The target is a phage tail terminator family protein from Paenibacillus, or possibly one domain of it. The site is a mostly helical patch with an adjoining loop, and the binder is a 112-residue nanobody. Nothing here is measured: the structures are predictions, and each effect comes from comparing one modelled interface with another.

Target sequence: MTLKDVVQSLAHVLTAGIPEVPVHTEKQPGETEESYLLVQLAKSEQSRELHRRYKRTHSLEVQFVPGGADSRVSTYDMAERLYELLADFGTGDGLMPGAALAAQWQEDGRLLVQLTFTQIVWSPAGEEIKMGKLRQEGELKDGV

Starting nanobody: EVQLVESGGGLVQAGGSLRLSCVASGITIGNRIMAWYRQPPGNERDWVATIGRSWTAYADSVKGRFTVSRDNAKNTLYLQMNSLEPEDTATYYCWDYRSQIWGQGTLVTVSS

The predicted pose of the binder on its target:
């Protein structure tokens, strides 16, 4: 599952669960009168666990940008909806614990919900062996 | 297996009321996000209302006339439709967010 797939998966979940609010994956130009949700990947880290197994930790952001008709109170309601909707995001078949969720309010009235979750990724067999093996077999005179 | 079965549709005069039911089996609906959609003849499926644990949301076209609710003891989702208009004529579907399962639909016809 690529980084793009992760962002698109979250956008699809939001579209299905909050169908009255448009969902974007890129910042919208200028000001708009209608409320919208913005989904962005904020951070992605990858670390090697063992052999070909890698752990990816992703931080995604869901921003609710209230339009002129929405109030600060309506953003509290949206936060409750997002907590409920996204509680199981990233669990797969229940093999992962799911996303950690945090909500905070920006000075301009936006609601920001941060999601952090983990994915296990496997590298193709032999990829590391090819590079390491070639270096060792060729390193007979320079290494000393 | 998850099943959703809608009922309560029928023919009603404009200004009338109907209550739709969606009986769930294979899940407990209590805290789930569930919704009503409708498909007018010859058109795409439109969102009507959604209910979560502590909130509800409605399409602008039905706000103030329709109410979504549930009875956890009966494992049933409801849509109370008041002040019906001919434009409300559609097949109404129950949907469960978590399972992505739809019901088979119930036809509502509003005559002028």

Residues are numbered sequentially along each chain, without an antibody numbering scheme. The target's helices supply V13, A16, G17, E80, R81, E84, L85 and D88, and its loop adds P19 and E20.

In the starting nanobody, I33 in CDR1 rests against target E84 and L85, while framework W47 covers target P19 and E20. In CDR2, W55 and the backbone of R53 hydrogen-bond to target E84, and W55 also lies against target R81. In CDR3, W95 meets target A16, and Y97 meets target G17 and L85.

## Variant 1: T50V

T50V in CDR2 has a positive predicted effect relative to the starting design. Threonine has no stable partner, whereas valine sits against target P19, and binder Y97 gains contact with target V13. Exchanging a hydroxyl for a methyl probably suits the nonpolar proline ring. This variant becomes the running best.

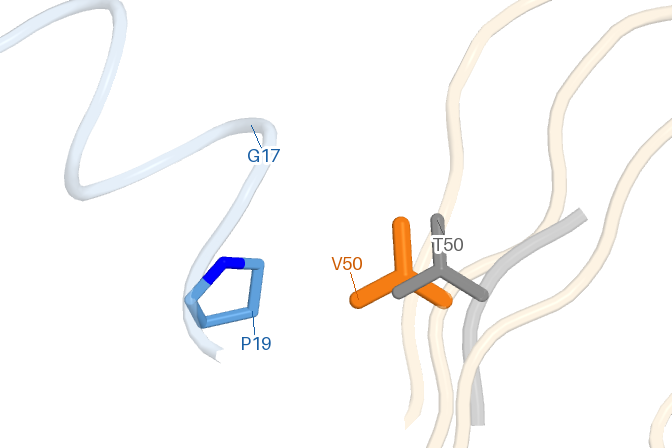
T50V is shown near target G17 and P19, with the old side chain in gray, the new one in orange and target residues in blue. These views use one predicted model apiece and draw its polar contacts as dashes; the description keeps to bonds found in a majority of the models.

## Variant 2: Y97R

For Y97R in CDR3, the predicted effect is negative. Arginine stays against target L85 and forms a salt bridge with target D88, but gives up the tyrosine's contact with target V13. The charge pair apparently does not repay the loss of a ring on this nonpolar patch, and Y97 stays.

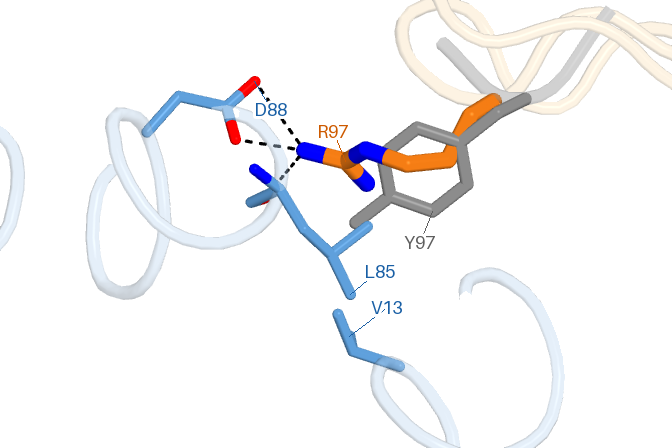
Y97R is shown with target V13, L85 and D88.

## Variant 3: Y97N

At the same position, Y97N also has a negative predicted effect. Asparagine touches target L85 and hydrogen-bonds to its backbone, but loses target V13. Elsewhere, binder Y37 bonds to the backbone of target A16, and binder R98 meets target D88. These additions seem insufficient to offset a small polar side chain among hydrophobic neighbours, and the mutation is dropped.

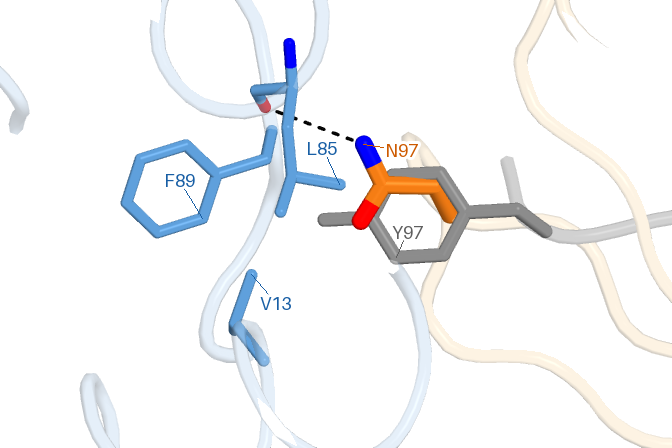
Y97N appears beside target V13, L85 and F89.

## Variant 4: W95L

The predicted effect of W95L in CDR3 is negative. In the running best, tryptophan only grazes target A16, and leucine finds no lasting contact. Meanwhile, binder Y97 leaves target V13 and L85 for A16 and G17, bonding to the A16 backbone. W95, which is retained, may therefore matter by holding nearby residues in place.

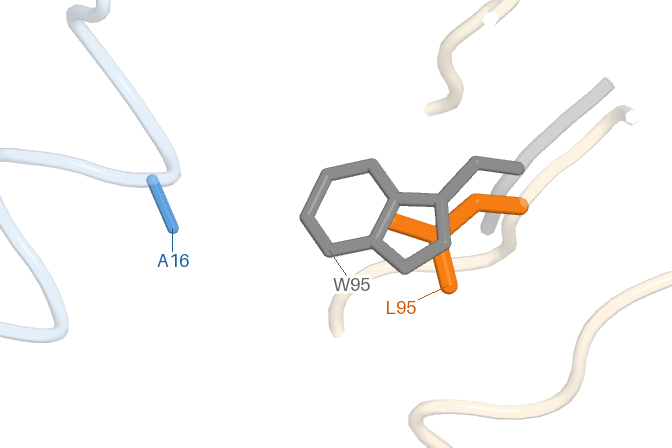
W95L is drawn next to target A16.

## Variant 5: I33L

I33L in CDR1 gives a negative predicted effect. Isoleucine fits against target E84 and L85, while leucine merely brushes target G17 and L85. The two side chains are equal in size, so shape is the likely cause: isoleucine branches at the beta carbon, next to the backbone, and leucine branches farther out. The running best keeps I33.

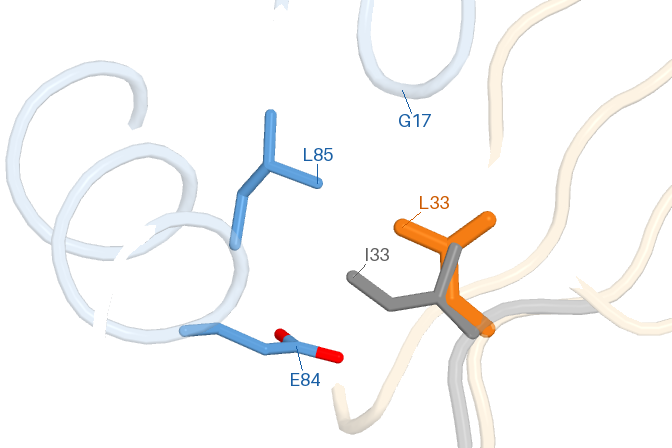
I33L is shown among target G17, E84 and L85.

## Variant 6: I33T, R53H and W55Y

Combining I33T in CDR1 with R53H and W55Y in CDR2 has a strongly negative predicted effect. The original residues all engage target E84, with I33 also on target L85 and W55 on target R81. The variant cannot be placed reliably on the target, so its contacts are unknown and no single mutation can be blamed. None is carried forward.

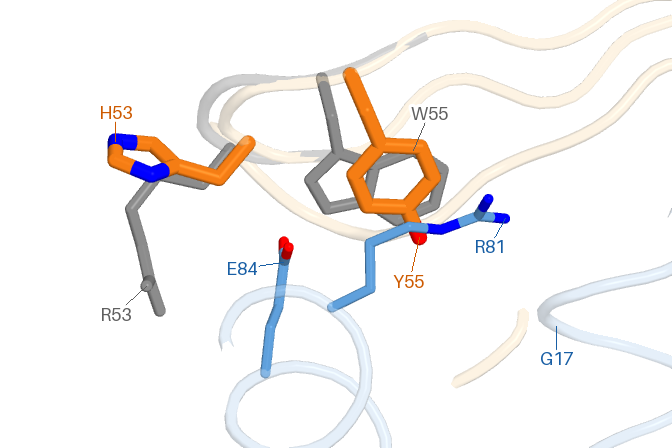
W55Y and R53H are shown with target G17, R81 and E84.

## Variant 7: I33Q

With I33Q alone, the predicted effect is strongly negative. Where isoleucine lies against target E84 and L85, the glutamine variant yields no trustworthy arrangement to inspect. A longer, polar side chain plausibly fits poorly beside the target's leucine. I33 remains.

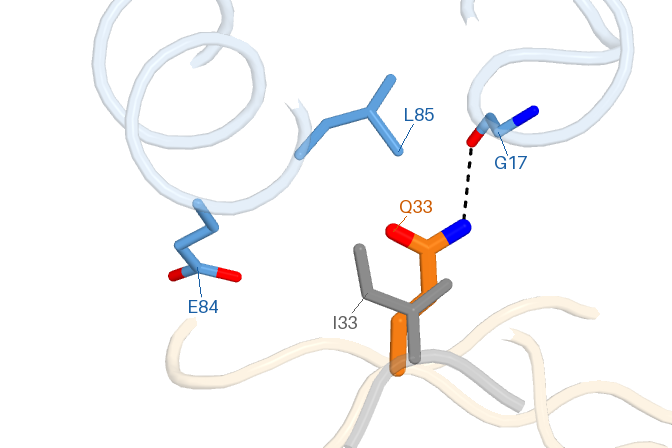
I33Q appears with target G17, E84 and L85.

## Variant 8: A57V

In CDR2, A57V produces a positive predicted effect. Alanine scarcely reaches target E20 and R81, whereas valine settles against E20. Its extra methyl groups probably fill a gap, since even a charged glutamate offers a carbon stem to lean on. V57 joins V50 in the running best.

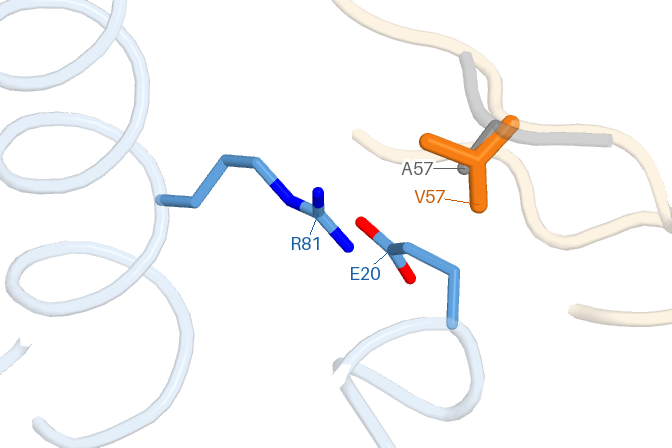
A57V is drawn beside target E20 and R81.

## Variant 9: Y97V

Y97V is about neutral in its predicted effect. Tyrosine here contacts target V13 and L85 and hydrogen-bonds to the L85 backbone. Valine only skims target A16, G17 and L85, while binder R53 gains packing against target E84. That gain may compensate, though the contacts do not fully explain the tolerance. The running best is unchanged.

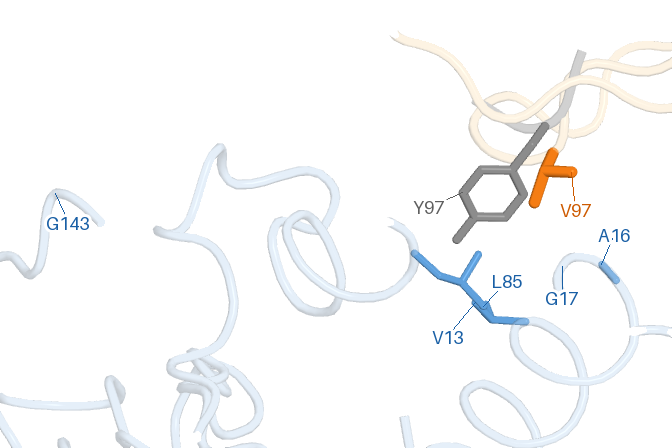
Y97V is shown with target V13, A16, G17 and L85.

## Variant 10: I33L

Made again, now with V57 present, I33L still has a negative predicted effect. Leucine holds on to target L85 but lacks isoleucine's contact with target E84. A similar result in a second background supports the inference that branching matters here, and the mutation is set aside.

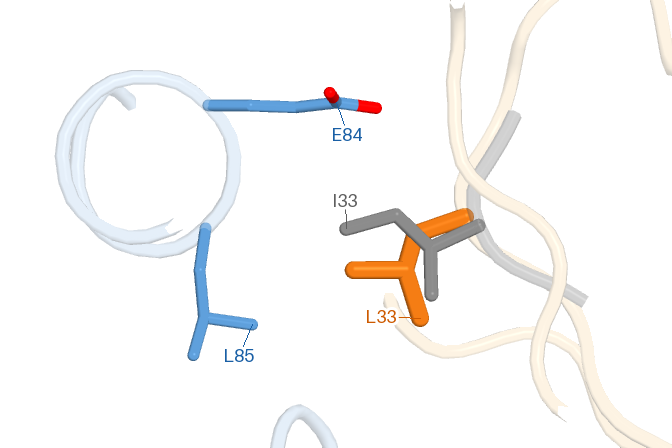
I33L appears next to target E84 and L85.

## Variant 11: G52L, V57L and Y97F

Together, G52L and V57L in CDR2 and Y97F in CDR3 have a strongly negative predicted effect. In the running best, G52 lies just within reach of target E84, V57 rests on target E20, and Y97 engages target V13 and L85. No dependable complex emerges for the variant, which is discarded. Crowding from the larger CDR2 side chains is possible, but this variant cannot separate the mutations.

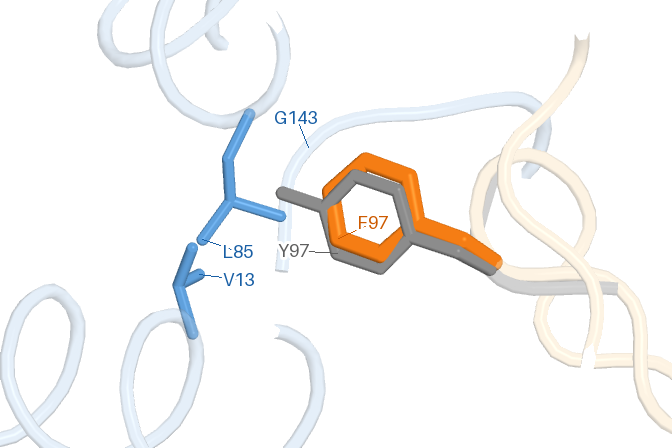
Y97F is shown near target V13, L85 and G143, with the variant superimposed on the earlier design's pose.

## Variant 12: R98Y

The CDR3 mutation R98Y has a negative predicted effect. Both arginine and tyrosine make only glancing contact with target D88, so the contacts offer no clear explanation. Losing a positive charge near an acidic residue may contribute. R98 stays in the running best.

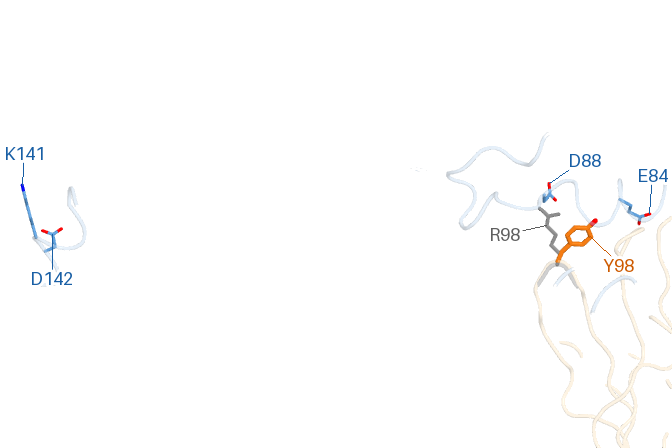
R98Y is drawn with target E84, D88, K141 and D142.

## Variant 13: V50E

A strongly negative predicted effect follows from V50E. Valine's contact with target P19 gives way to a salt bridge with target R81, but the glutamate also lies close to the like-charged target E20. Binder V57 shifts from target E20 to R81, and binder Y97 loses target V13 and its bond to the L85 backbone. Repulsion and lost packing probably outweigh the salt bridge, and V50 is kept.

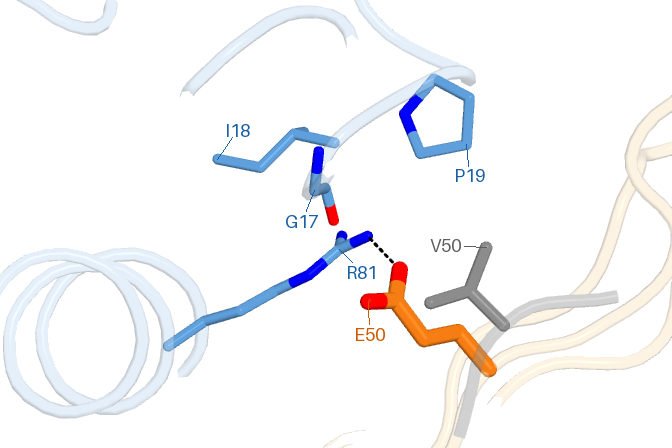
V50E is shown among target G17, I18, P19 and R81.

## Variant 14: Y97F

On its own, Y97F has an essentially neutral predicted effect. Removing the hydroxyl removes the hydrogen bond to the backbone of target L85, but the ring keeps target V13 and L85 and adds A16. The bond thus looks dispensable, and Y97F alone is unlikely to explain variant 11. The running best retains tyrosine.

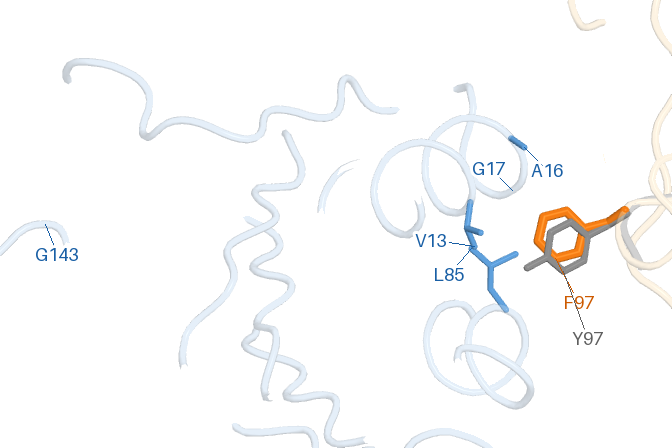
Y97F appears beside target V13, A16, G17 and L85.

## Variant 15: I33V, Y97F and R98K

When I33V in CDR1 accompanies Y97F and R98K in CDR3, the predicted effect is positive. V33, beta-branched like isoleucine, preserves the contacts with target E84 and L85. F97 loses the backbone bond but spreads over target A16 and G17 as well as V13 and L85. K98 forms a salt bridge with target D88, which arginine hardly reached.

Since Y97F alone is neutral, the gain presumably involves the other mutations or the combination, but neither I33V nor R98K is tested separately. All three enter the running best.

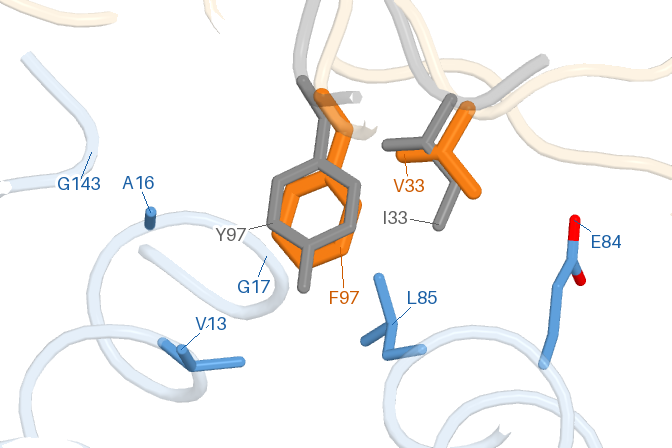
Y97F and I33V are shown with target V13, A16, G17, E84 and L85.

## Variant 16: F97V

The predicted effect of F97V is negative. Valine keeps target L85 but loses V13, A16 and G17. Binder Y37 gains a bond to the backbone of target A16, and binder K98 gains packing against target D88, evidently without making up the difference. Valine roughly matches tyrosine in variant 9, so the value of a ring seems to depend on the surrounding sequence. F97 stays.

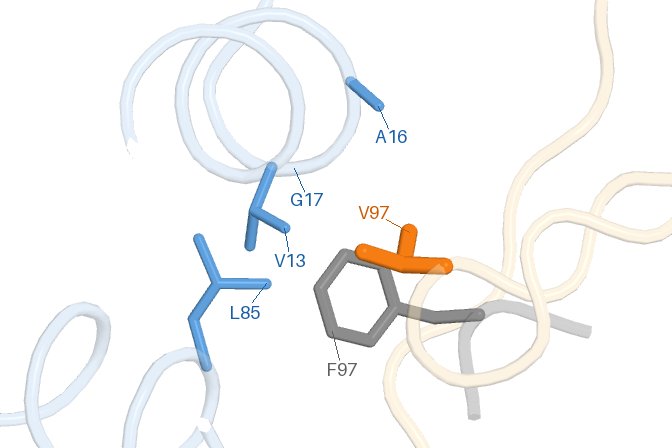
F97V is drawn near target V13, A16, G17 and L85.

## The final design

The best design overall is variant 15, which carries I33V, T50V, A57V, Y97F and R98K. Against the starting nanobody, the combined predicted effect is strongly positive, and the interface is modelled with confidence.

Final nanobody: EVQLVESGGGLVQAGGSLRLSCVASGITIGNRVMAWYRQPPGNERDWVAVIGRSWTVYADSVKGRFTVSRDNAKNTLYLQMNSLEPEDTATYYCWDFKSQIWGQGTLVTVSS

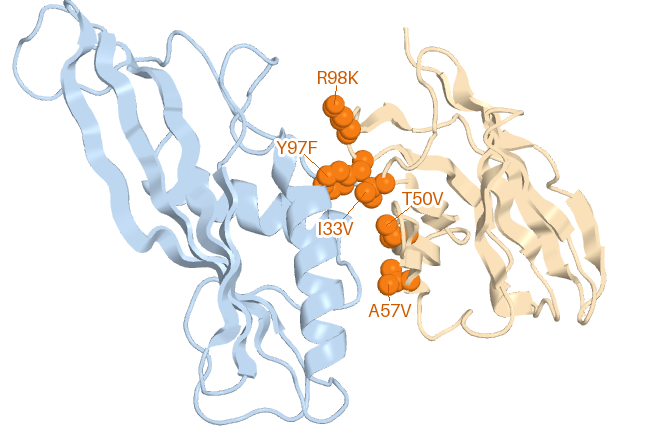
The whole final complex shows the target in pale blue and the binder in pale orange, with side chains that differ from the start as orange spheres.

## What this target wants

The predictions favor closely fitted nonpolar side chains. At binder position 33, that means a hydrophobic, beta-branched residue, isoleucine or valine, against target E84 and L85. Valines at binder positions 50 and 57 suit target P19 and E20, alongside binder W47. At binder position 97, phenylalanine covers target V13, A16, G17 and L85, although tyrosine and valine do about as well in an earlier background.

Around these, the favored design keeps W95 by target A16, W55 against target R81, and the hydrogen bonds from W55 and the R53 backbone to target E84. Its K98 pairs with target D88, though the separate worth of these polar contacts is unknown.

On the binder, the predictions disfavor leucine or glutamine at 33, glutamate at 50, leucine at 95, arginine or asparagine at 97, and tyrosine at 98. They also disfavor both combinations that alter two CDR2 residues at once. At this site, a new salt bridge or hydrogen bond is not expected to help when it comes at the cost of hydrophobic packing.